User: How does this 69-residue minibinder sit on its target, a DUF4156 domain-containing protein from Gammaproteobacteria?

Starting design: QKLSKKGIQAYPTLRYLKKNGVSKKNIKSIEEVIKTFKEEIEDPKSKAKAFYRKWLKEAKALLKEAKAQ

Target: MRIYLSFCTALVLLSGCDAAEPVMVYESRNALQCETTGISPADSVAKLAAENIEVTETYCGRRTGVVYPAACGMGTGTILIHQIAEAELVTARNIGFQEVSELVDLDAGTGYEFVDCEDE

Structure prediction before any mutation:
């Protein structure tokens, strides 16, 4: 029975689904205290969608271990976080996103946390 | 497959360590990730069990490597 050839072929095609492995990417929301909440989650998703990148889920976050003075016009460290397929990572980087693992520094104690997405 | 917030916090740590290597100082961080992934596998509400099982194996391999440093 040569069904094993079909199995190997299907396995190879499914193995090409390394693209299905999730990664988390982010961009700065560019929020400024008292002035703007920055780019909306929907607009951030739209950047990825314009490149035909499917976003499984979107989160709002904030960088930790970074100090932002409490003053109008200062940054907040807020970020938008998207779950995408790993195969899309290069394209996402080309349009300004980076992997959230790059925010993690176990020695410095930096990272990120989730926050509520507040819309207009 | 949708990850929980705990999984989203834990998974990037493993990606960082796989890219950059491990040392004995990372043992506690890897153990926390392993605990998180075990909890997700046991949680009846989790929708990403296959992902957590795969990456639990990877985390255990990293732990072994870190302890061997």
């Amino acid at each position: 029975m040569r069904i094993y050839l079909s199995f190997c072929t299907a396995l190879v095609l499914l193995s090409g689904c390394d693209a299905a492995e999730p990664v988390m990417v982010y961009e700065s929301r560019n929020a400024l205290q008292c002035e703007t909440t920055g780019i909306s989650p929907a607009d951030s998703v739209a950047k990825l969608a314009a490149e035909n990148i499917e976003v499984t889920e979107t989160y709002c976050g904030r960088r930790t271990g970074v100090v932002y003075p409490a003053a109008c016009g200062m940054g907040t460290g807020t970020i938008l976080i998207h779950q995408i397929a790993e195969a899309e990572l290069v394209t996402a980087r080309n349009i300004g996103f980076q992997e959230v693992s790059e925010l993690v520094d176990l020695d410095a104690g930096t990272g990120y946390e989730f926050v509520d997405c507040e819309d207009e | 497959q949708k990850l929980s917030k705990k999984g989203i916090q834990a998974y990037p740590t493993l990606r960082y360590l796989k890219k950059n290597g491990v040392s004995k100082k990372n043992i506690k961080s890897i153990e926390e990730v392993i605990k998180t992934f075990k909890e997700e596998i046991e949680d009846p509400k989790s929708k990403a069990k296959a992902f957590y099982r795969k990456w639990l194996k990877e985390a255990k391999a990293l732990l072994k490597e870190a302890k061997a440093q």

Reply: Mainly through helix 1. Its K5, I8 and Q9 cover a hydrophobic patch formed by target M24, Y59, Y112 and F114, while its R15 and K19 reach acidic side chains. The N-terminal loop lies along target strands, and helix 3 meets target E21 and P22. All structures and binding effects here are computed predictions, not measurements. Each round starts from the parent, the best design so far.

User: What does K5Y/L17M do? In helix 1, K5 rests against target Y59 and F114, and L17 grazes target L106.

Reply: It is predicted to impair binding severely, and no reliable bound arrangement emerges. A tyrosine ring may fit the aromatic patch less well than lysine's flexible chain, but L17M could also contribute.

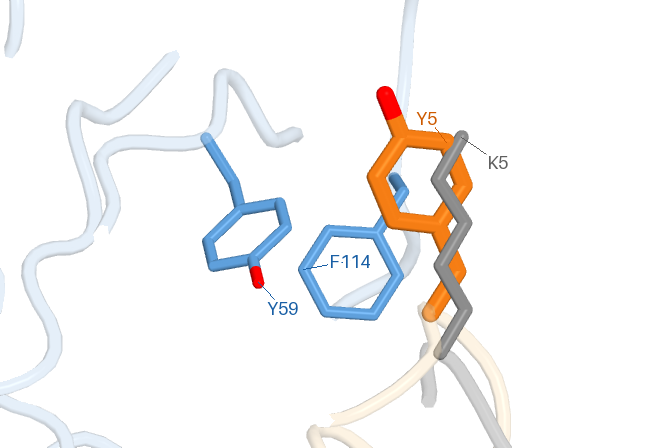
K5Y beside target Y59 and F114, with the old side chain gray, the new one orange and target residues blue. In every panel, a dashed line is a polar contact in that particular model; only those that persist from model to model count as bonds in the text.

User: And K2R/I8S/K25E? Loop residue K2 pairs with target E57, K25 in helix 2 pairs with target D107, and I8 nestles against target M24, Y59 and F114.

Reply: These replacements are predicted to destabilize the complex, leaving the binder's placement uncertain. Serine would give up hydrophobic contact, and glutamate would face another negative charge, so either could be responsible.

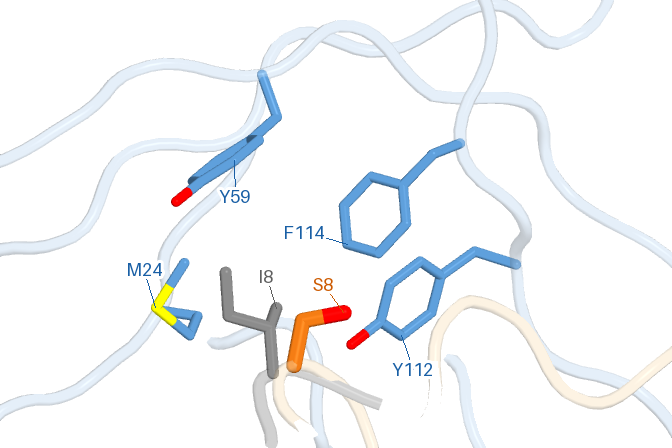
I8S laid onto the parent's pose, with target M24, Y59, Y112 and F114.

User: What about K5M/Y11M/K19H? Besides K5 on the aromatic patch, this changes Y11, which leans on target P22 and hydrogen-bonds to its backbone, and K19, salt-bridged to target E99.

Reply: Binding is predicted to be greatly impaired, with no dependable model of the contacts. Losing the tyrosine hydroxyl and the lysine charges may matter, though their effects cannot be separated.

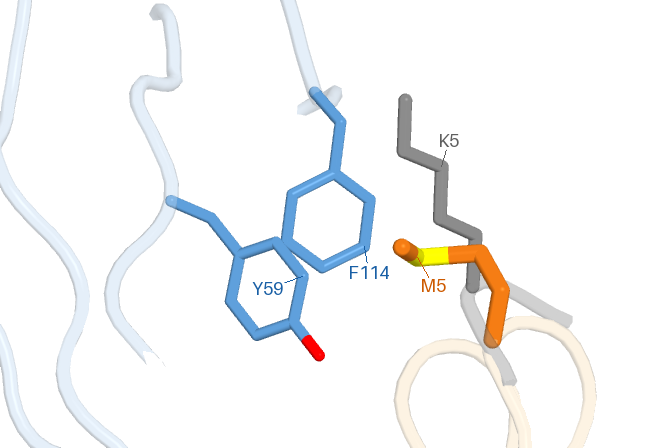
K5M next to target Y59 and F114.

User: How does K5I/R15M fare? K5 lies on the aromatic patch, while R15 touches target V23 and forms salt bridges with target E86 and E99.

Reply: The pair is predicted to destabilize the complex strongly. Its geometry is unresolved, but methionine cannot form arginine's salt bridges, and branched isoleucine may also fit poorly.

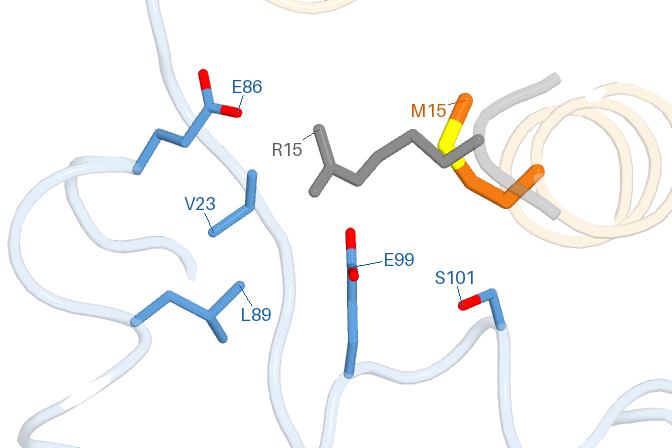
R15M among target V23, E86, L89, E99 and S101.

User: What happens with I8Y alone? I8 sits among target M24, Y59 and F114, with a backbone hydrogen bond to target Y112.

Reply: This single replacement is predicted to impair binding sharply. No trustworthy pose remains, so the reason is an inference: the site probably cannot accommodate a large, rigid ring with a polar tip.

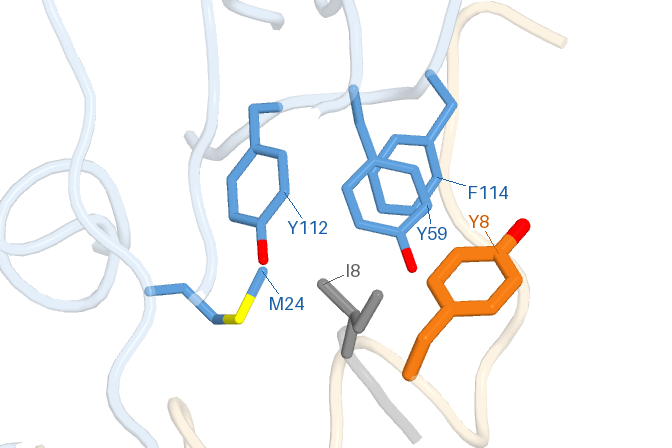
I8Y superimposed on the parent's pose, near target M24, Y59, Y112 and F114.

User: And L3T/R15L? The backbone of loop residue L3 hydrogen-bonds to target Y59, and R15 pairs with the target glutamates.

Reply: The complex is predicted to be heavily destabilized, and the contacts cannot be assigned. Leucine, like methionine, removes the charge at position 15, a plausible shared cause, although neither round isolates it.

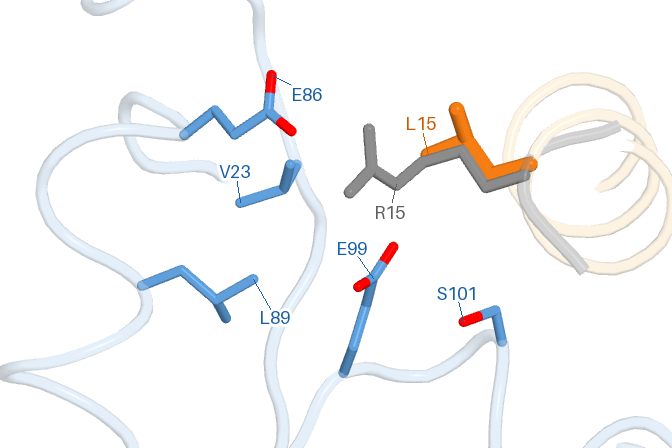
R15L placed on the parent's pose, with target V23, E86 and E99.

User: What comes of I8M/Q9K/N26Q? I8 occupies the hydrophobic patch, Q9 lies against target Y112 and F114, and N26 in helix 2 brushes target L106.

Reply: Predicted binding is about unchanged, so the starting design remains the parent. M8 keeps isoleucine's contacts, K9 adds a hydrogen bond to the target Y112 backbone, and Q26 reaches target L106 and D107. Losses elsewhere, including binder Y11's hydrogen bond to target P22, may offset these gains.

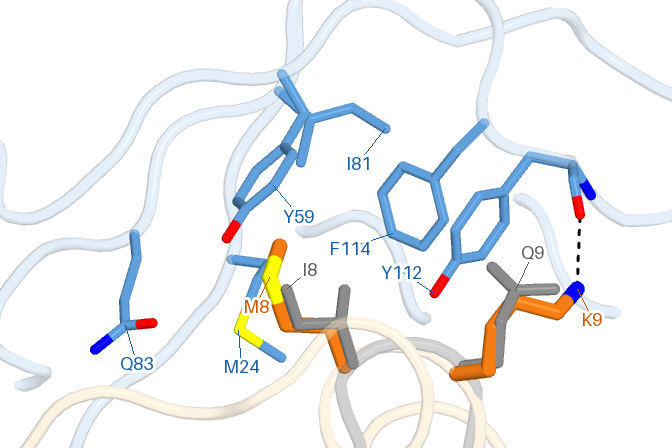
I8M and Q9K with target M24, Y59, Y112 and F114.

User: What about P12D? P12 lies within helix 1, against target V100 and S101.

Reply: It is predicted to improve binding greatly, and this variant becomes the parent. D12 touches target S101 and hydrogen-bonds to target Y112, which loses its bond to the binder I8 backbone. Binder Y16 gains contacts with target D105 and L106, and binder K19 hydrogen-bonds to target S101. Proline disrupts helical hydrogen bonding, so removing it may let the helix settle better, with the new polar contact possibly helping.

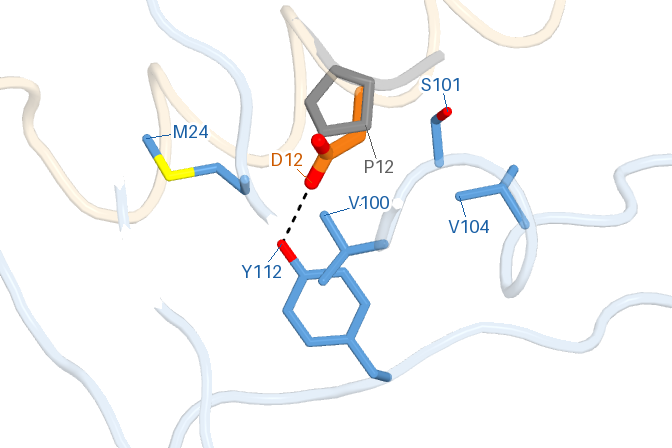
P12D among target M24, V100, S101, V104 and Y112.

User: How about Q1V/I8M/A61K? Q1's backbone bonds to target Q83, I8 fills its usual site, and A61 in helix 3 has no lasting target contact.

Reply: This combination is predicted to impair binding and is dropped. V1 keeps the backbone bond and adds contact with target P22, M8 retains isoleucine's partners, and K61 stays off the interface. These contacts do not explain the decline.

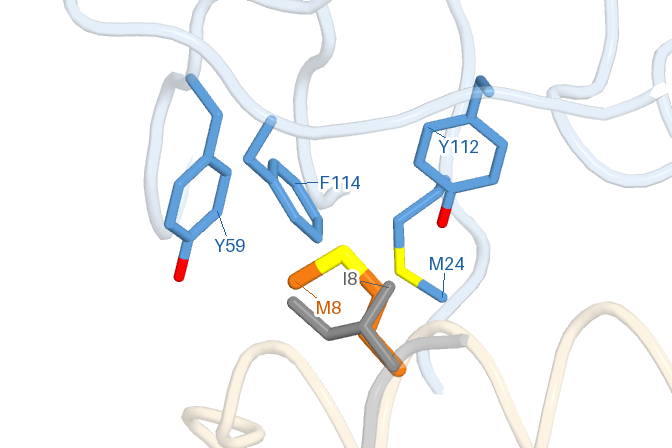
I8M facing target M24, Y59, Y112 and F114.

User: And K67R? K67, in helix 3, makes no persistent contact with the target.

Reply: The complex's predicted stability hardly changes, and the parent stays. R67 does not engage the target either, as might be expected when charge is conserved away from the interface.

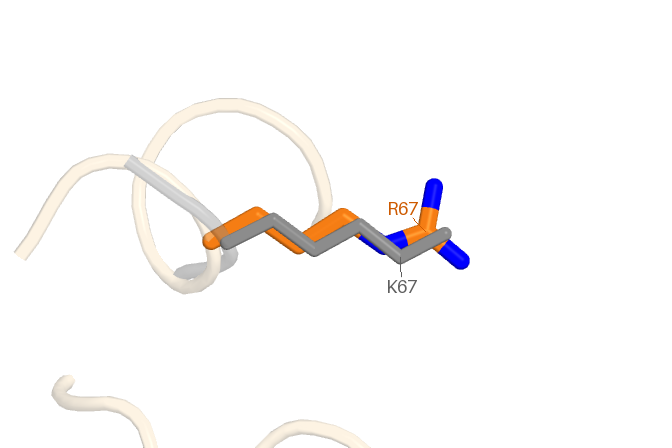
K67R, with no target residue near enough to be drawn.

User: What does K5Y/L17W do? K5 still covers target Y59 and F114, and L17 now rests on target L106.

Reply: It is predicted to destabilize the complex severely, with no clear docking position. Both rounds containing K5Y fare similarly, casting suspicion on tyrosine, but both also change L17, where tryptophan could be too bulky.

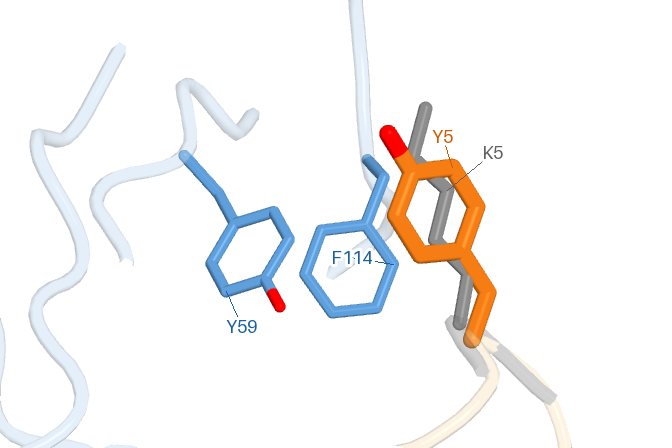
K5Y alongside target Y59 and F114.

User: What about R15E/Y16R/L17F? R15 pairs with target E86 and E99, Y16 lies along the target's V104 to L106 loop, and L17 touches target L106.

Reply: Together they are predicted to impair binding greatly. The new contacts are uncertain, but E15 would probably repel the glutamates that arginine attracts. Placing charged R16 against a largely hydrophobic stretch may add to the cost.

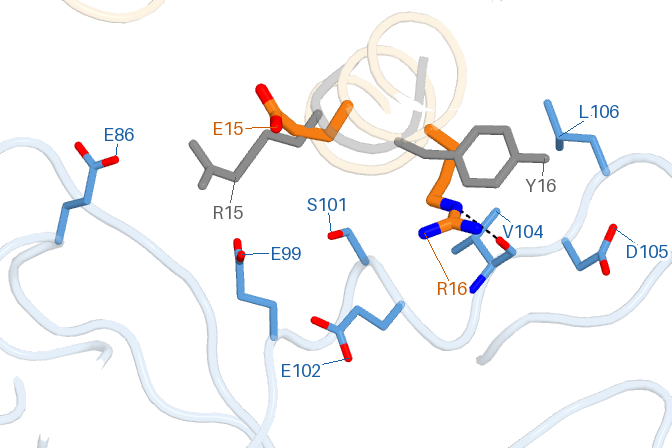
R15E and Y16R near target E86, E99, V104, D105 and L106.

User: And T13I/K18L, both in helix 1? T13 only skims target L106, and K18 has no regular target partner.

Reply: The pair is predicted to stabilize the complex and is carried forward. I13 meets target V104 and T110, while L18 stays off the interface and binder Y16 loses its hydrogen bond to the target L106 backbone. Added hydrophobic contact is a plausible reason, though L18 could help the binder's own fold.

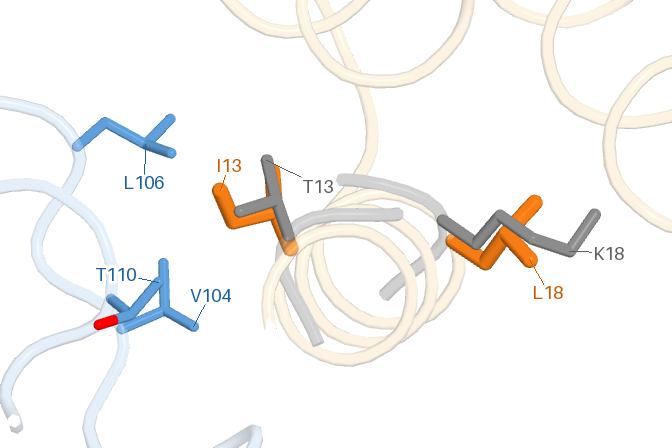
T13I and K18L, with target V104, L106 and T110.

User: How does Y16V fare? Y16 now leans on target V104 and L106.

Reply: It is predicted to leave binding much the same, so the parent keeps Y16. V16 touches both residues plus target S101, while binder K2 loses its salt bridge to target E57. An aromatic ring appears unnecessary here.

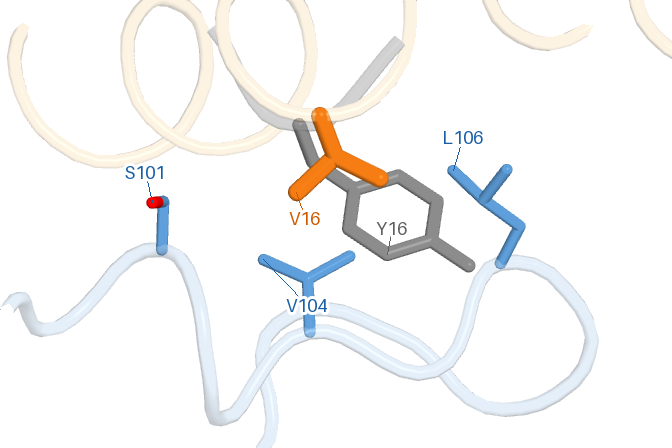
Y16V beside target S101, V104 and L106.

User: What about I8M by itself, where isoleucine contacts target M24, Y59 and F114?

Reply: No appreciable change in binding is predicted, and I8 stays. Methionine reaches the same residues, probably because its flexible nonpolar chain adapts to the site. That points toward Q1V or A61K in the earlier decline, although the parent differs.

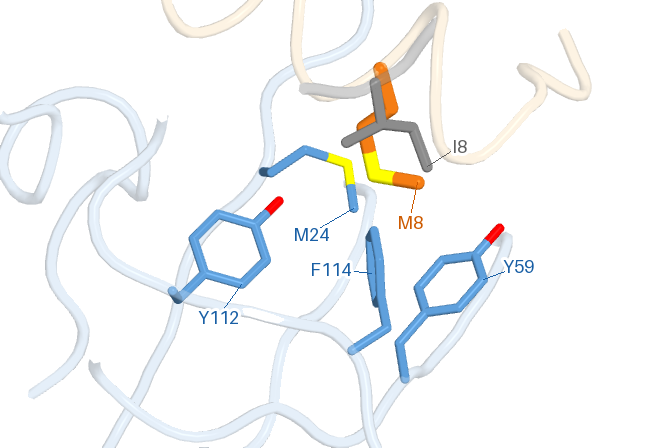
I8M amid target M24, Y59, Y112 and F114.

User: And Q9K/D12N/Y16L? Q9 contacts target T110, Y112 and F114, D12 hydrogen-bonds to target Y112, and Y16 covers target V104 and L106.

Reply: These replacements are predicted to improve binding, giving a new parent. K9 lets go of target T110 but keeps the aromatic contacts and a hydrogen bond to the target Y112 backbone. N12 rests against target V100 and S101 without aspartate's hydrogen bond, and L16 spans target S101, V104 and L106. No single replacement can take the credit, but position 12 apparently needs no negative charge, consistent with proline removal driving the earlier gain.

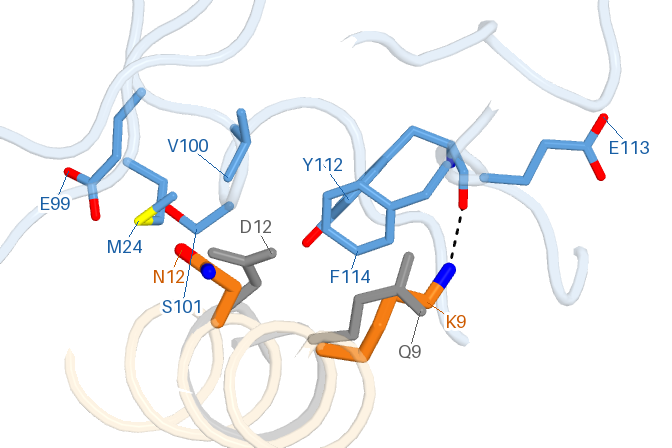
D12N and Q9K with target V100, S101, Y112 and F114.

User: Which design comes out best overall?

Reply: The one carrying Q9K/P12N/T13I/Y16L/K18L, which is predicted to bind far better than the starting design.

Final design: QKLSKKGIKAYNILRLLLKNGVSKKNIKSIEEVIKTFKEEIEDPKSKAKAFYRKWLKEAKALLKEAKAQ

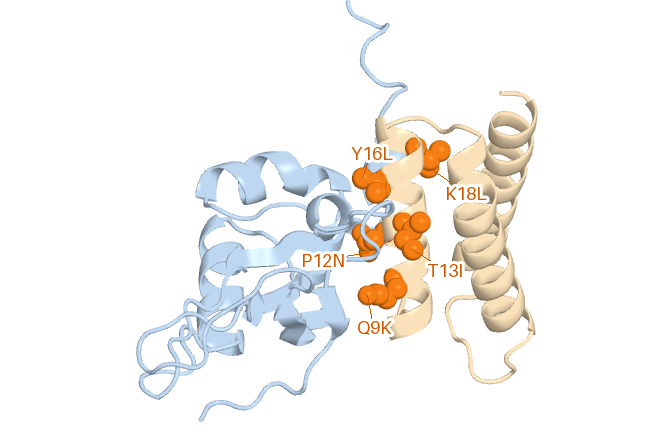
The whole final complex, with the target pale blue, the binder pale orange and side chains that differ from the start as orange spheres.

User: What does this target want from a binder?

Reply: The predictions favor an interface carried by helix 1, with a small polar residue in place of proline at position 12, the clearest single gain. Position 8 suits isoleucine or methionine against target M24, Y59 and F114, flanked by the long chains of K5 and of lysine or glutamine at 9. Hydrophobic side chains at 13, 16 and 17 suit the target's V104 and L106, and positive charges at 15 and 19 complement the acidic site formed by its E86 and E99.

Around this core, binder Y11 and F51 cover target P22, binder K54 and W55 engage target E21, and binder K2 and K25 pair with target E57 and D107, respectively. None of these supporting roles is tested alone.

The predictions argue most directly against proline at 12 and tyrosine at 8. They also favor keeping K5 and R15, since every variant replacing either fares far worse, though always alongside other changes.